A tryptophan on a strand, in a site it shares with several lysines, marks the surface where this antibody Fv is modelled. The target is an Hfq-related RNA-binding protein from an unclassified Chamaesiphon.

Target sequence: MSELDVNLPSTRQTQGSIKDKIEVSIKLLTGDVFVGRIVWQDPQCLFFTDTNDRKTLISRRAIAYIQYQ

Starting antibody: VH: EVKLVESGGGLVKPGGSLKLSCAASGFTFSDYWMSWVRQSPEKRLEWVAEVNGKGNKKYYPDTVTGRFTISRDNAKNILYLEMSSLRSEDTAMYYCTREDTDPRGQPFIQYWGQGTLVTVSA VL: DILLTQSPASLSASVGETVTITCRASENVYFFLAWYQQKQGKSPQLLVYNSNKLAEGVPSRFSGSGSDTQFSLKINTLQPEDFGTYYCQHNLRDPPTFGGGTKLEIK

In silico complex, binder last:
Amino acid sequence: MSELDVNLPSTRQTQGSIKDKIEVSIKLLTGDVFVGRIVWQDPQCLFFTDTNDRKTLISRRAIAYIQYQ
Amino acid sequence: EVKLVESGGGLVKPGGSLKLSCAASGFTFSDYWMSWVRQSPEKRLEWVAEVNGKGNKKYYPDTVTGRFTISRDNAKNILYLEMSSLRSEDTAMYYCTREDTDPRGQPFIQYWGQGTLVTVSA
Amino acid sequence: DILLTQSPASLSASVGETVTITCRASENVYFFLAWYQQKQGKSPQLLVYNSNKLAEGVPSRFSGSGSDTQFSLKINTLQPEDFGTYYCQHNLRDPPTFGGGTKLEIK
């Protein structure tokens, strides 16, 4: 599947956080924690920037959870 | 039909103040981020302020931080830009703009007003 | 800040020609690039967002392409109403910046 499913509550939640520039904390299955905001999303990835403008493309499959502020 | 109508521009001396207004209609005003973009006499475009739908998140570039304040009145559907400590380089056409996003969440400017001219001259 | 360099700065073309305008970003902006058209005496209007998506009501003779640092706006079969100034804009992060513009004039 190469397109976002806009009917999913998770897609709508993420779209809202991008639009409102909400700070989030993303925990990966590796245990790593990223604090910053989601800049954009596609079906496989979230593009994330931290407070120091460091950019990370995060695979959705690697995410344990996202905490929204 | 979406409509954005700016007003409040004029001639002001350096160091002066001015408040711009933008009357919005044709959409649910509080659902959208709004912004101001200015165009210099040299035709360069510069974003100068944005505010979220609720009005509690506001962002500015360094060129105007501390001198400009964006605000909105969601009951009246009016966007404002208060400008102080004006300089000659603030001379520009000021456009009221509405930002839209798609499911990927990146904003673009869907609608522009007609603009209001601010001239800062001794 | 991310700098957008447009080329050419000005361009003369005849009705019916096909023209291409470019925008180069100083940093990777992925697909977050928009194009605006400004006709003489008017405010800018959205043509393209997200690099290649046409805005509602924009004729199909306009197309956007490119990604990352290199973007193009192509206008097939120029019409009289296409003359004006074209601006690119990135919106990856604050501040969103604009290119310097490309003025398209009738030959």

Every structure and binding verdict here is computed, not measured. Numbering runs sequentially along each chain rather than by an antibody scheme.

Initially, light-chain Y30 and F32 rest against target W40, while heavy-chain E50 and light-chain D94 form salt bridges with target K21. Heavy-chain W33 covers target K19, D20 and K21.

## Mutant 1

Q: Is heavy-chain R104->D predicted to make the antibody less effective at binding?

A: Yes, far less. This CDR-H3 arginine has a backbone-to-backbone hydrogen bond with target Q41; with aspartate, no reliable complex emerges. That backbone contact alone doesn't explain the loss.

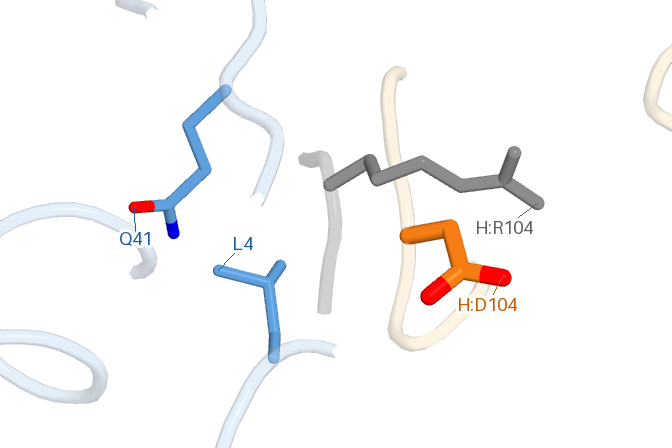
Heavy-chain R104->D overlaid on the earlier pose near target L4 and Q41, with the old side chain gray, the new orange and target residues blue. The close-ups each come from a single predicted structure, whose polar contacts are dashed; the text counts only contacts that most of the models share.

## Mutant 2

Q: Are heavy-chain K57->R, Y59->M and R104->Y with light-chain Y30->K enhancing, neutral or detrimental to predicted affinity?

A: Strongly detrimental. The replaced tyrosines lie against target K21, W40 and F47, and the mutant cannot be placed confidently. Lost aromatic packing may contribute, but no edit is isolated.

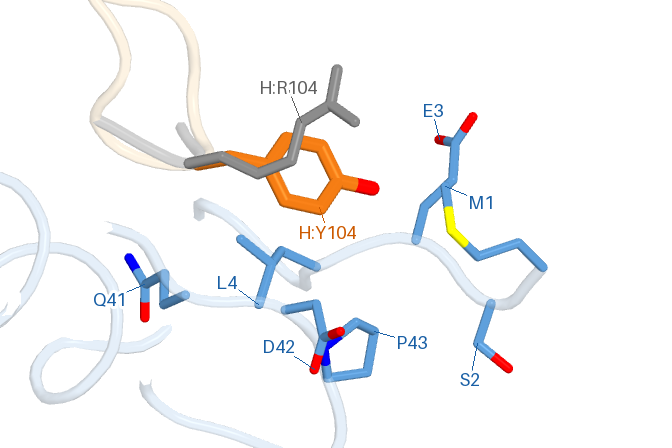
Heavy-chain R104->Y near target L4, Q41 and D42.

## Mutant 3

Q: Does modelled binding get worse or better with heavy-chain K57->R and D102->T plus light-chain Y30->L and L92->M?

A: Worse, most likely. The original residues hydrogen-bond to target D20 and Q15, cover W40 and F47, and graze V39. The new arrangement is too uncertain to assign blame.

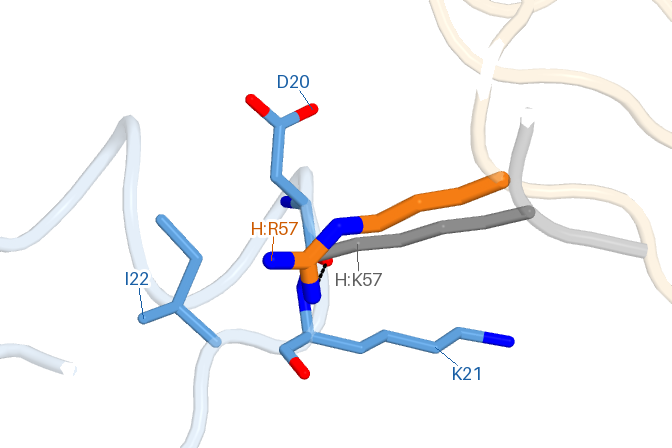
Heavy-chain K57->R beside target D20, K21 and I22.

## Mutant 4

Q: Would light-chain D94->W be expected to mature affinity?

A: No, it sharply erodes predicted affinity, leaving no dependable pose. Bulky, neutral tryptophan cannot replace this CDR-L3 aspartate's salt bridge to target K21, which probably explains the cost.

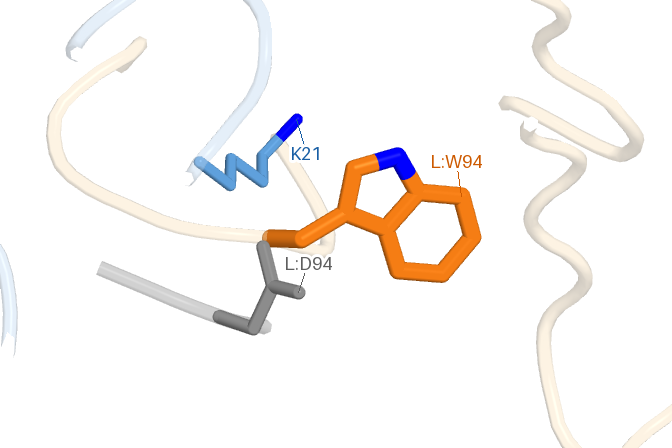
Light-chain D94->W beside target K21.

## Mutant 5

Q: With heavy-chain K57->Y and G105->L, does the modelled antibody hold on as well as before?

A: No, far less well, and its placement becomes unclear. The lysine bonds to target D20's backbone, and the glycine skims target I18. Leucine might crowd CDR-H3, though either edit could be responsible.

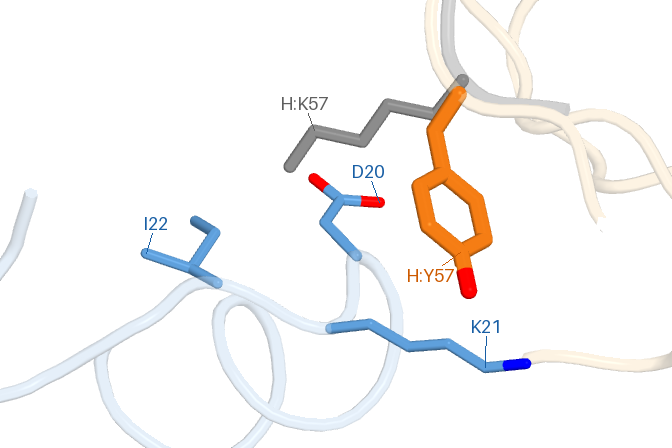
Heavy-chain K57->Y overlaid on the earlier pose near target D20, K21 and I22.

## Mutant 6

Q: Does combining heavy-chain E50->Y, K57->E and P103->I with light-chain F32->L gain or lose affinity against the current lead?

A: It loses predicted affinity. The old residues supply a salt bridge to target K21, hydrogen bonds to D20 and Q41, and packing against V6 and W40. No trustworthy pose shows which survive.

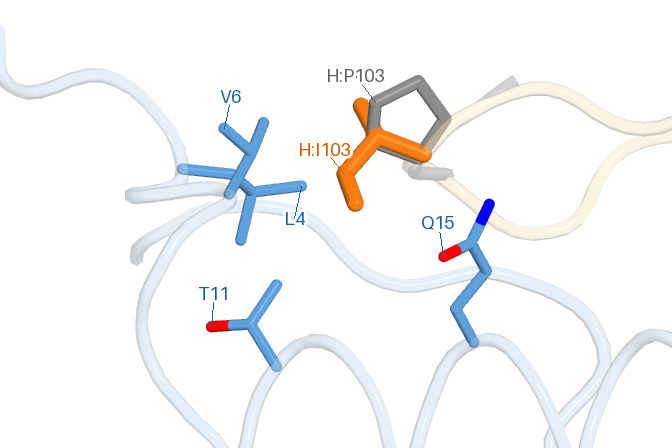
Heavy-chain P103->I near target V6 and Q15.

## Mutant 7

Q: Do heavy-chain D102->N and G105->P render predicted binding less effective?

A: Yes, much less. The aspartate's backbone bonds to target Q15, and the glycine lies near target I18. The mutant has no settled pose, perhaps because proline restricts the loop's shape.

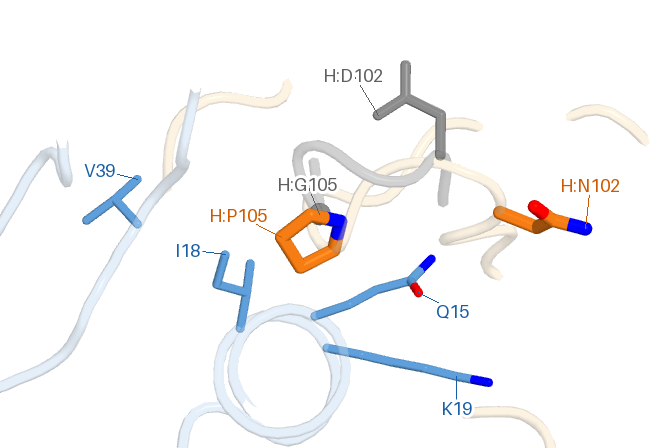
Heavy-chain G105->P and D102->N overlaid on the earlier pose near target Q15, I18 and V39.

## Mutant 8

Q: How would you classify heavy-chain R104->Q: enhancing, neutral or detrimental?

A: Neutral for predicted affinity. Glutamine keeps the backbone bond to target Q41 and adds packing against Q41 and L4. Positive charge thus seems dispensable, although aspartate is poorly tolerated. The edit is not kept.

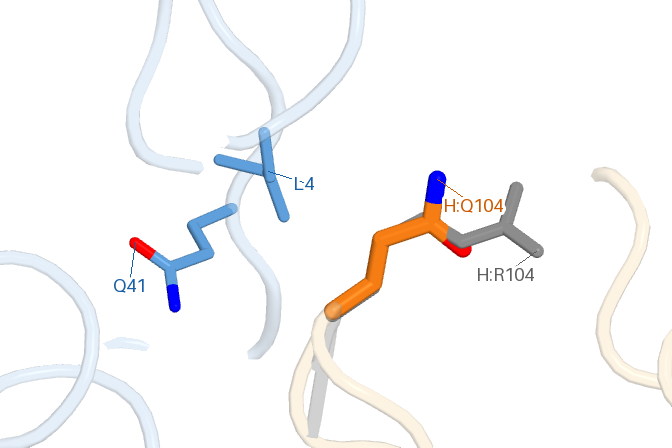
Heavy-chain R104->Q beside target L4 and Q41.

## Mutant 9

Q: Should we expect worse or better binding from heavy-chain Y59->W, T101->Y and R104->T with light-chain F31->M?

A: Most likely neither. Tryptophan preserves packing against target K21, tyrosine settles against K19, and threonine keeps the Q41 backbone bond. Light-chain position 31 makes no lasting contact either way. The starting antibody remains the current lead.

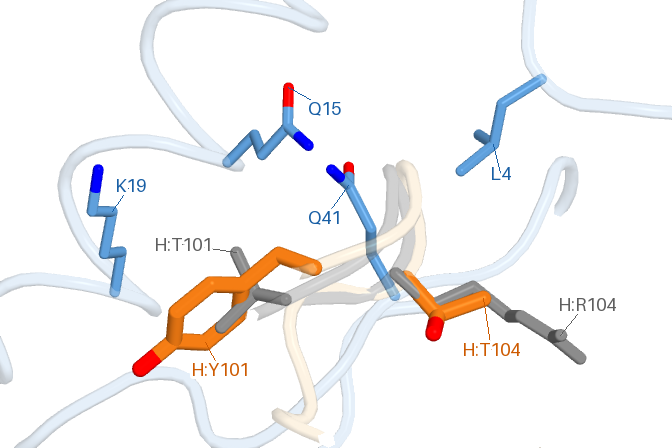
Heavy-chain R104->T and T101->Y near target L4, Q15, K19 and Q41.

## Mutant 10

Q: Would heavy-chain R104->Q with light-chain F32->M count as affinity-maturing?

A: Yes, predicted affinity matures, and this becomes the current lead. In CDR-L1, phenylalanine touches target W40, whereas flexible methionine also reaches V39. Glutamine keeps its backbone bond and leans on target Q41. Since it is neutral alone, methionine probably makes the difference, possibly in partnership with it.

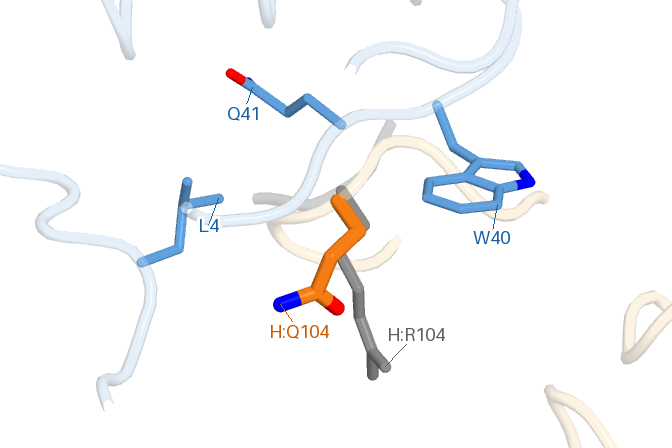
Heavy-chain R104->Q near target L4, W40 and Q41.

## Mutant 11

Q: With heavy-chain Q104->R and light-chain M32->L, is the predicted hold as good as before?

A: No, it holds on less well. Arginine retains glutamine's contacts with target Q41, but leucine loses V39 and only brushes W40. Its branched shape may fit less well than methionine's.

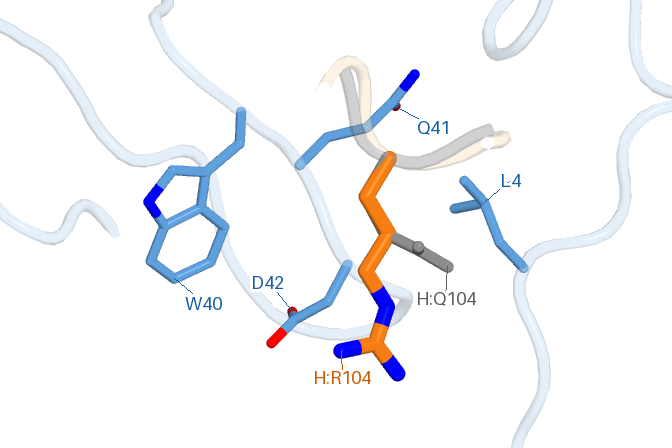
Heavy-chain Q104->R near target L4, W40 and Q41.

## Mutant 12

Q: Does heavy-chain D102->S gain or lose affinity compared with the current lead?

A: It gains predicted affinity and is carried forward. Aspartate has no stable contact by now, and serine only grazes target Q15. The benefit may be indirect: heavy-chain W33, K57 and T101 gain hydrogen bonds to target D20, K21 and Q15, respectively, although other CDR-H3 contacts fade.

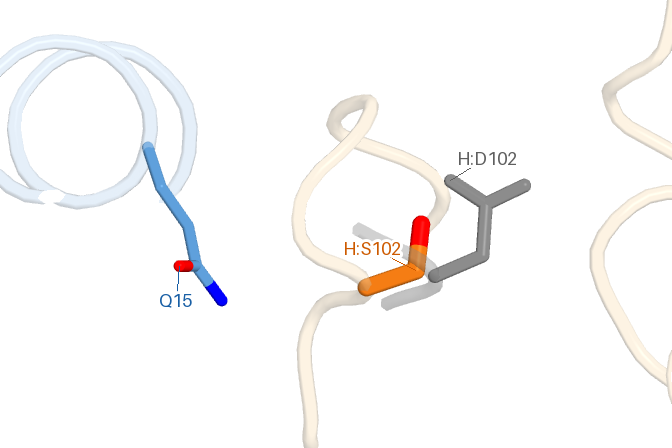
Heavy-chain D102->S beside target Q15.

## Mutant 13

Q: Do heavy-chain G53->S and P107->Q with light-chain R93->Q and D94->E make modelled binding less effective?

A: No, more effective, and all four join the current lead. The aspartate now scarcely reaches target K21, whereas the longer glutamate forms salt bridges with both K21 and R37. The other new residues make only glancing contacts. The added reach is a plausible cause, though untested alone.

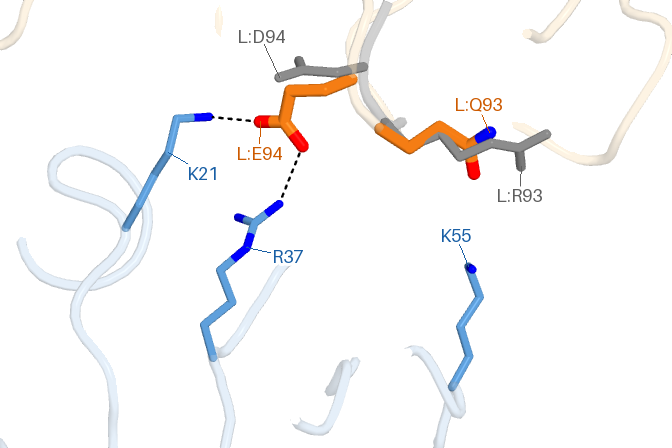
Light-chain D94->E and R93->Q near target K21, R37 and K55.

## Mutant 14

Q: Are heavy-chain S102->A and P103->H with light-chain M32->W and Q93->T enhancing, neutral or detrimental?

A: Highly detrimental to computed affinity, with no convincing pose. Proline nestles against target V6 and Q15, and methionine against W40, while the other two residues hardly touch. Larger rings may not fit these spots.

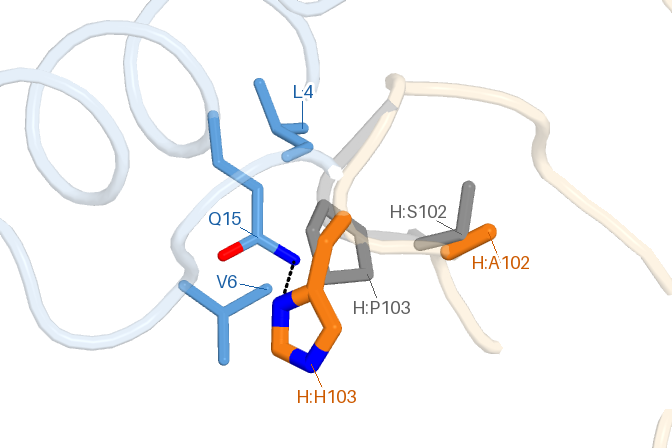
Heavy-chain P103->H and S102->A near target L4, V6 and Q15.

## Mutant 15

Q: Is the heavy-chain G105->F mutant expected to hold the target as well as the current lead?

A: No, much less well. Glycine sits just within reach of target I18 and V39, and phenylalanine leaves the placement unresolved. Together with the leucine and proline mutants, this suggests the loop needs glycine's smallness or flexibility.

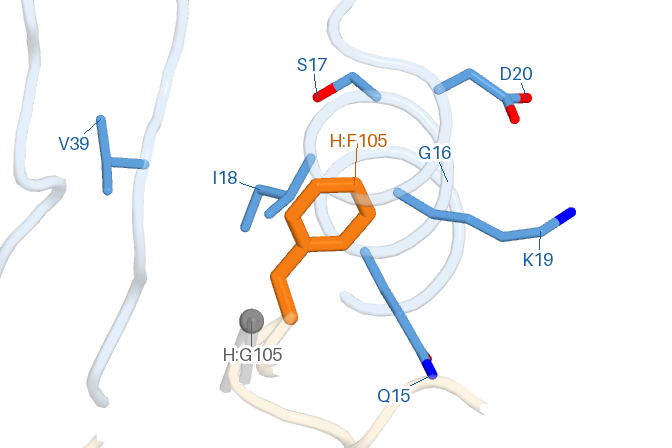
Heavy-chain G105->F overlaid on the earlier pose near target I18, K19 and V39.

## What the target wants

Mutant 13 is the best overall, with far better predicted binding than the start. It carries heavy-chain G53->S, D102->S, R104->Q and P107->Q, and light-chain F32->M, R93->Q and D94->E.

Final antibody: VH: EVKLVESGGGLVKPGGSLKLSCAASGFTFSDYWMSWVRQSPEKRLEWVAEVNSKGNKKYYPDTVTGRFTISRDNAKNILYLEMSSLRSEDTAMYYCTREDTSPQGQQFIQYWGQGTLVTVSA VL: DILLTQSPASLSASVGETVTITCRASENVYFMLAWYQQKQGKSPQLLVYNSNKLAEGVPSRFSGSGSDTQFSLKINTLQPEDFGTYYCQHNLQEPPTFGGGTKLEIK

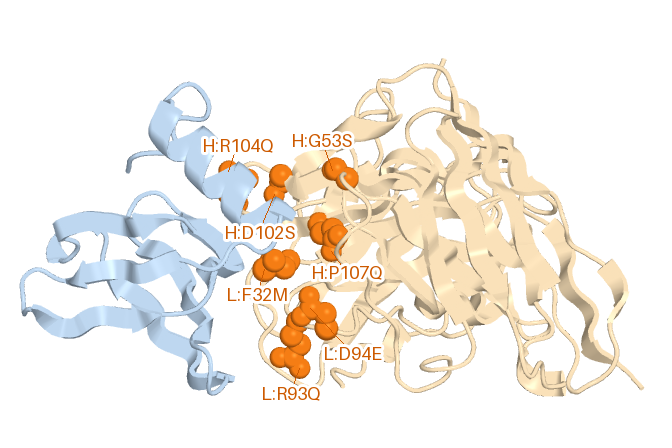
The final complex, with the target pale blue, the antibody pale orange and changed side chains as orange spheres.

The predictions favor surrounding target W40 with aromatic light-chain Y30 and F31 and flexible M32. They favor an acid at light-chain 94, where glutamate reaches target K21 and R37, and retain aromatic heavy-chain W33 and Y59 against the target's K19 to K21 stretch.

In heavy-chain CDR-H3, they favor serine at 102, proline at 103 against target V6 and Q15, and glycine at 105. Position 104 bonds to target Q41 through its backbone and accepts glutamine, arginine or, apparently, threonine. The clearest things to avoid are aspartate at heavy-chain 104, bulk at heavy-chain 105 and tryptophan in place of the acid at light-chain 94.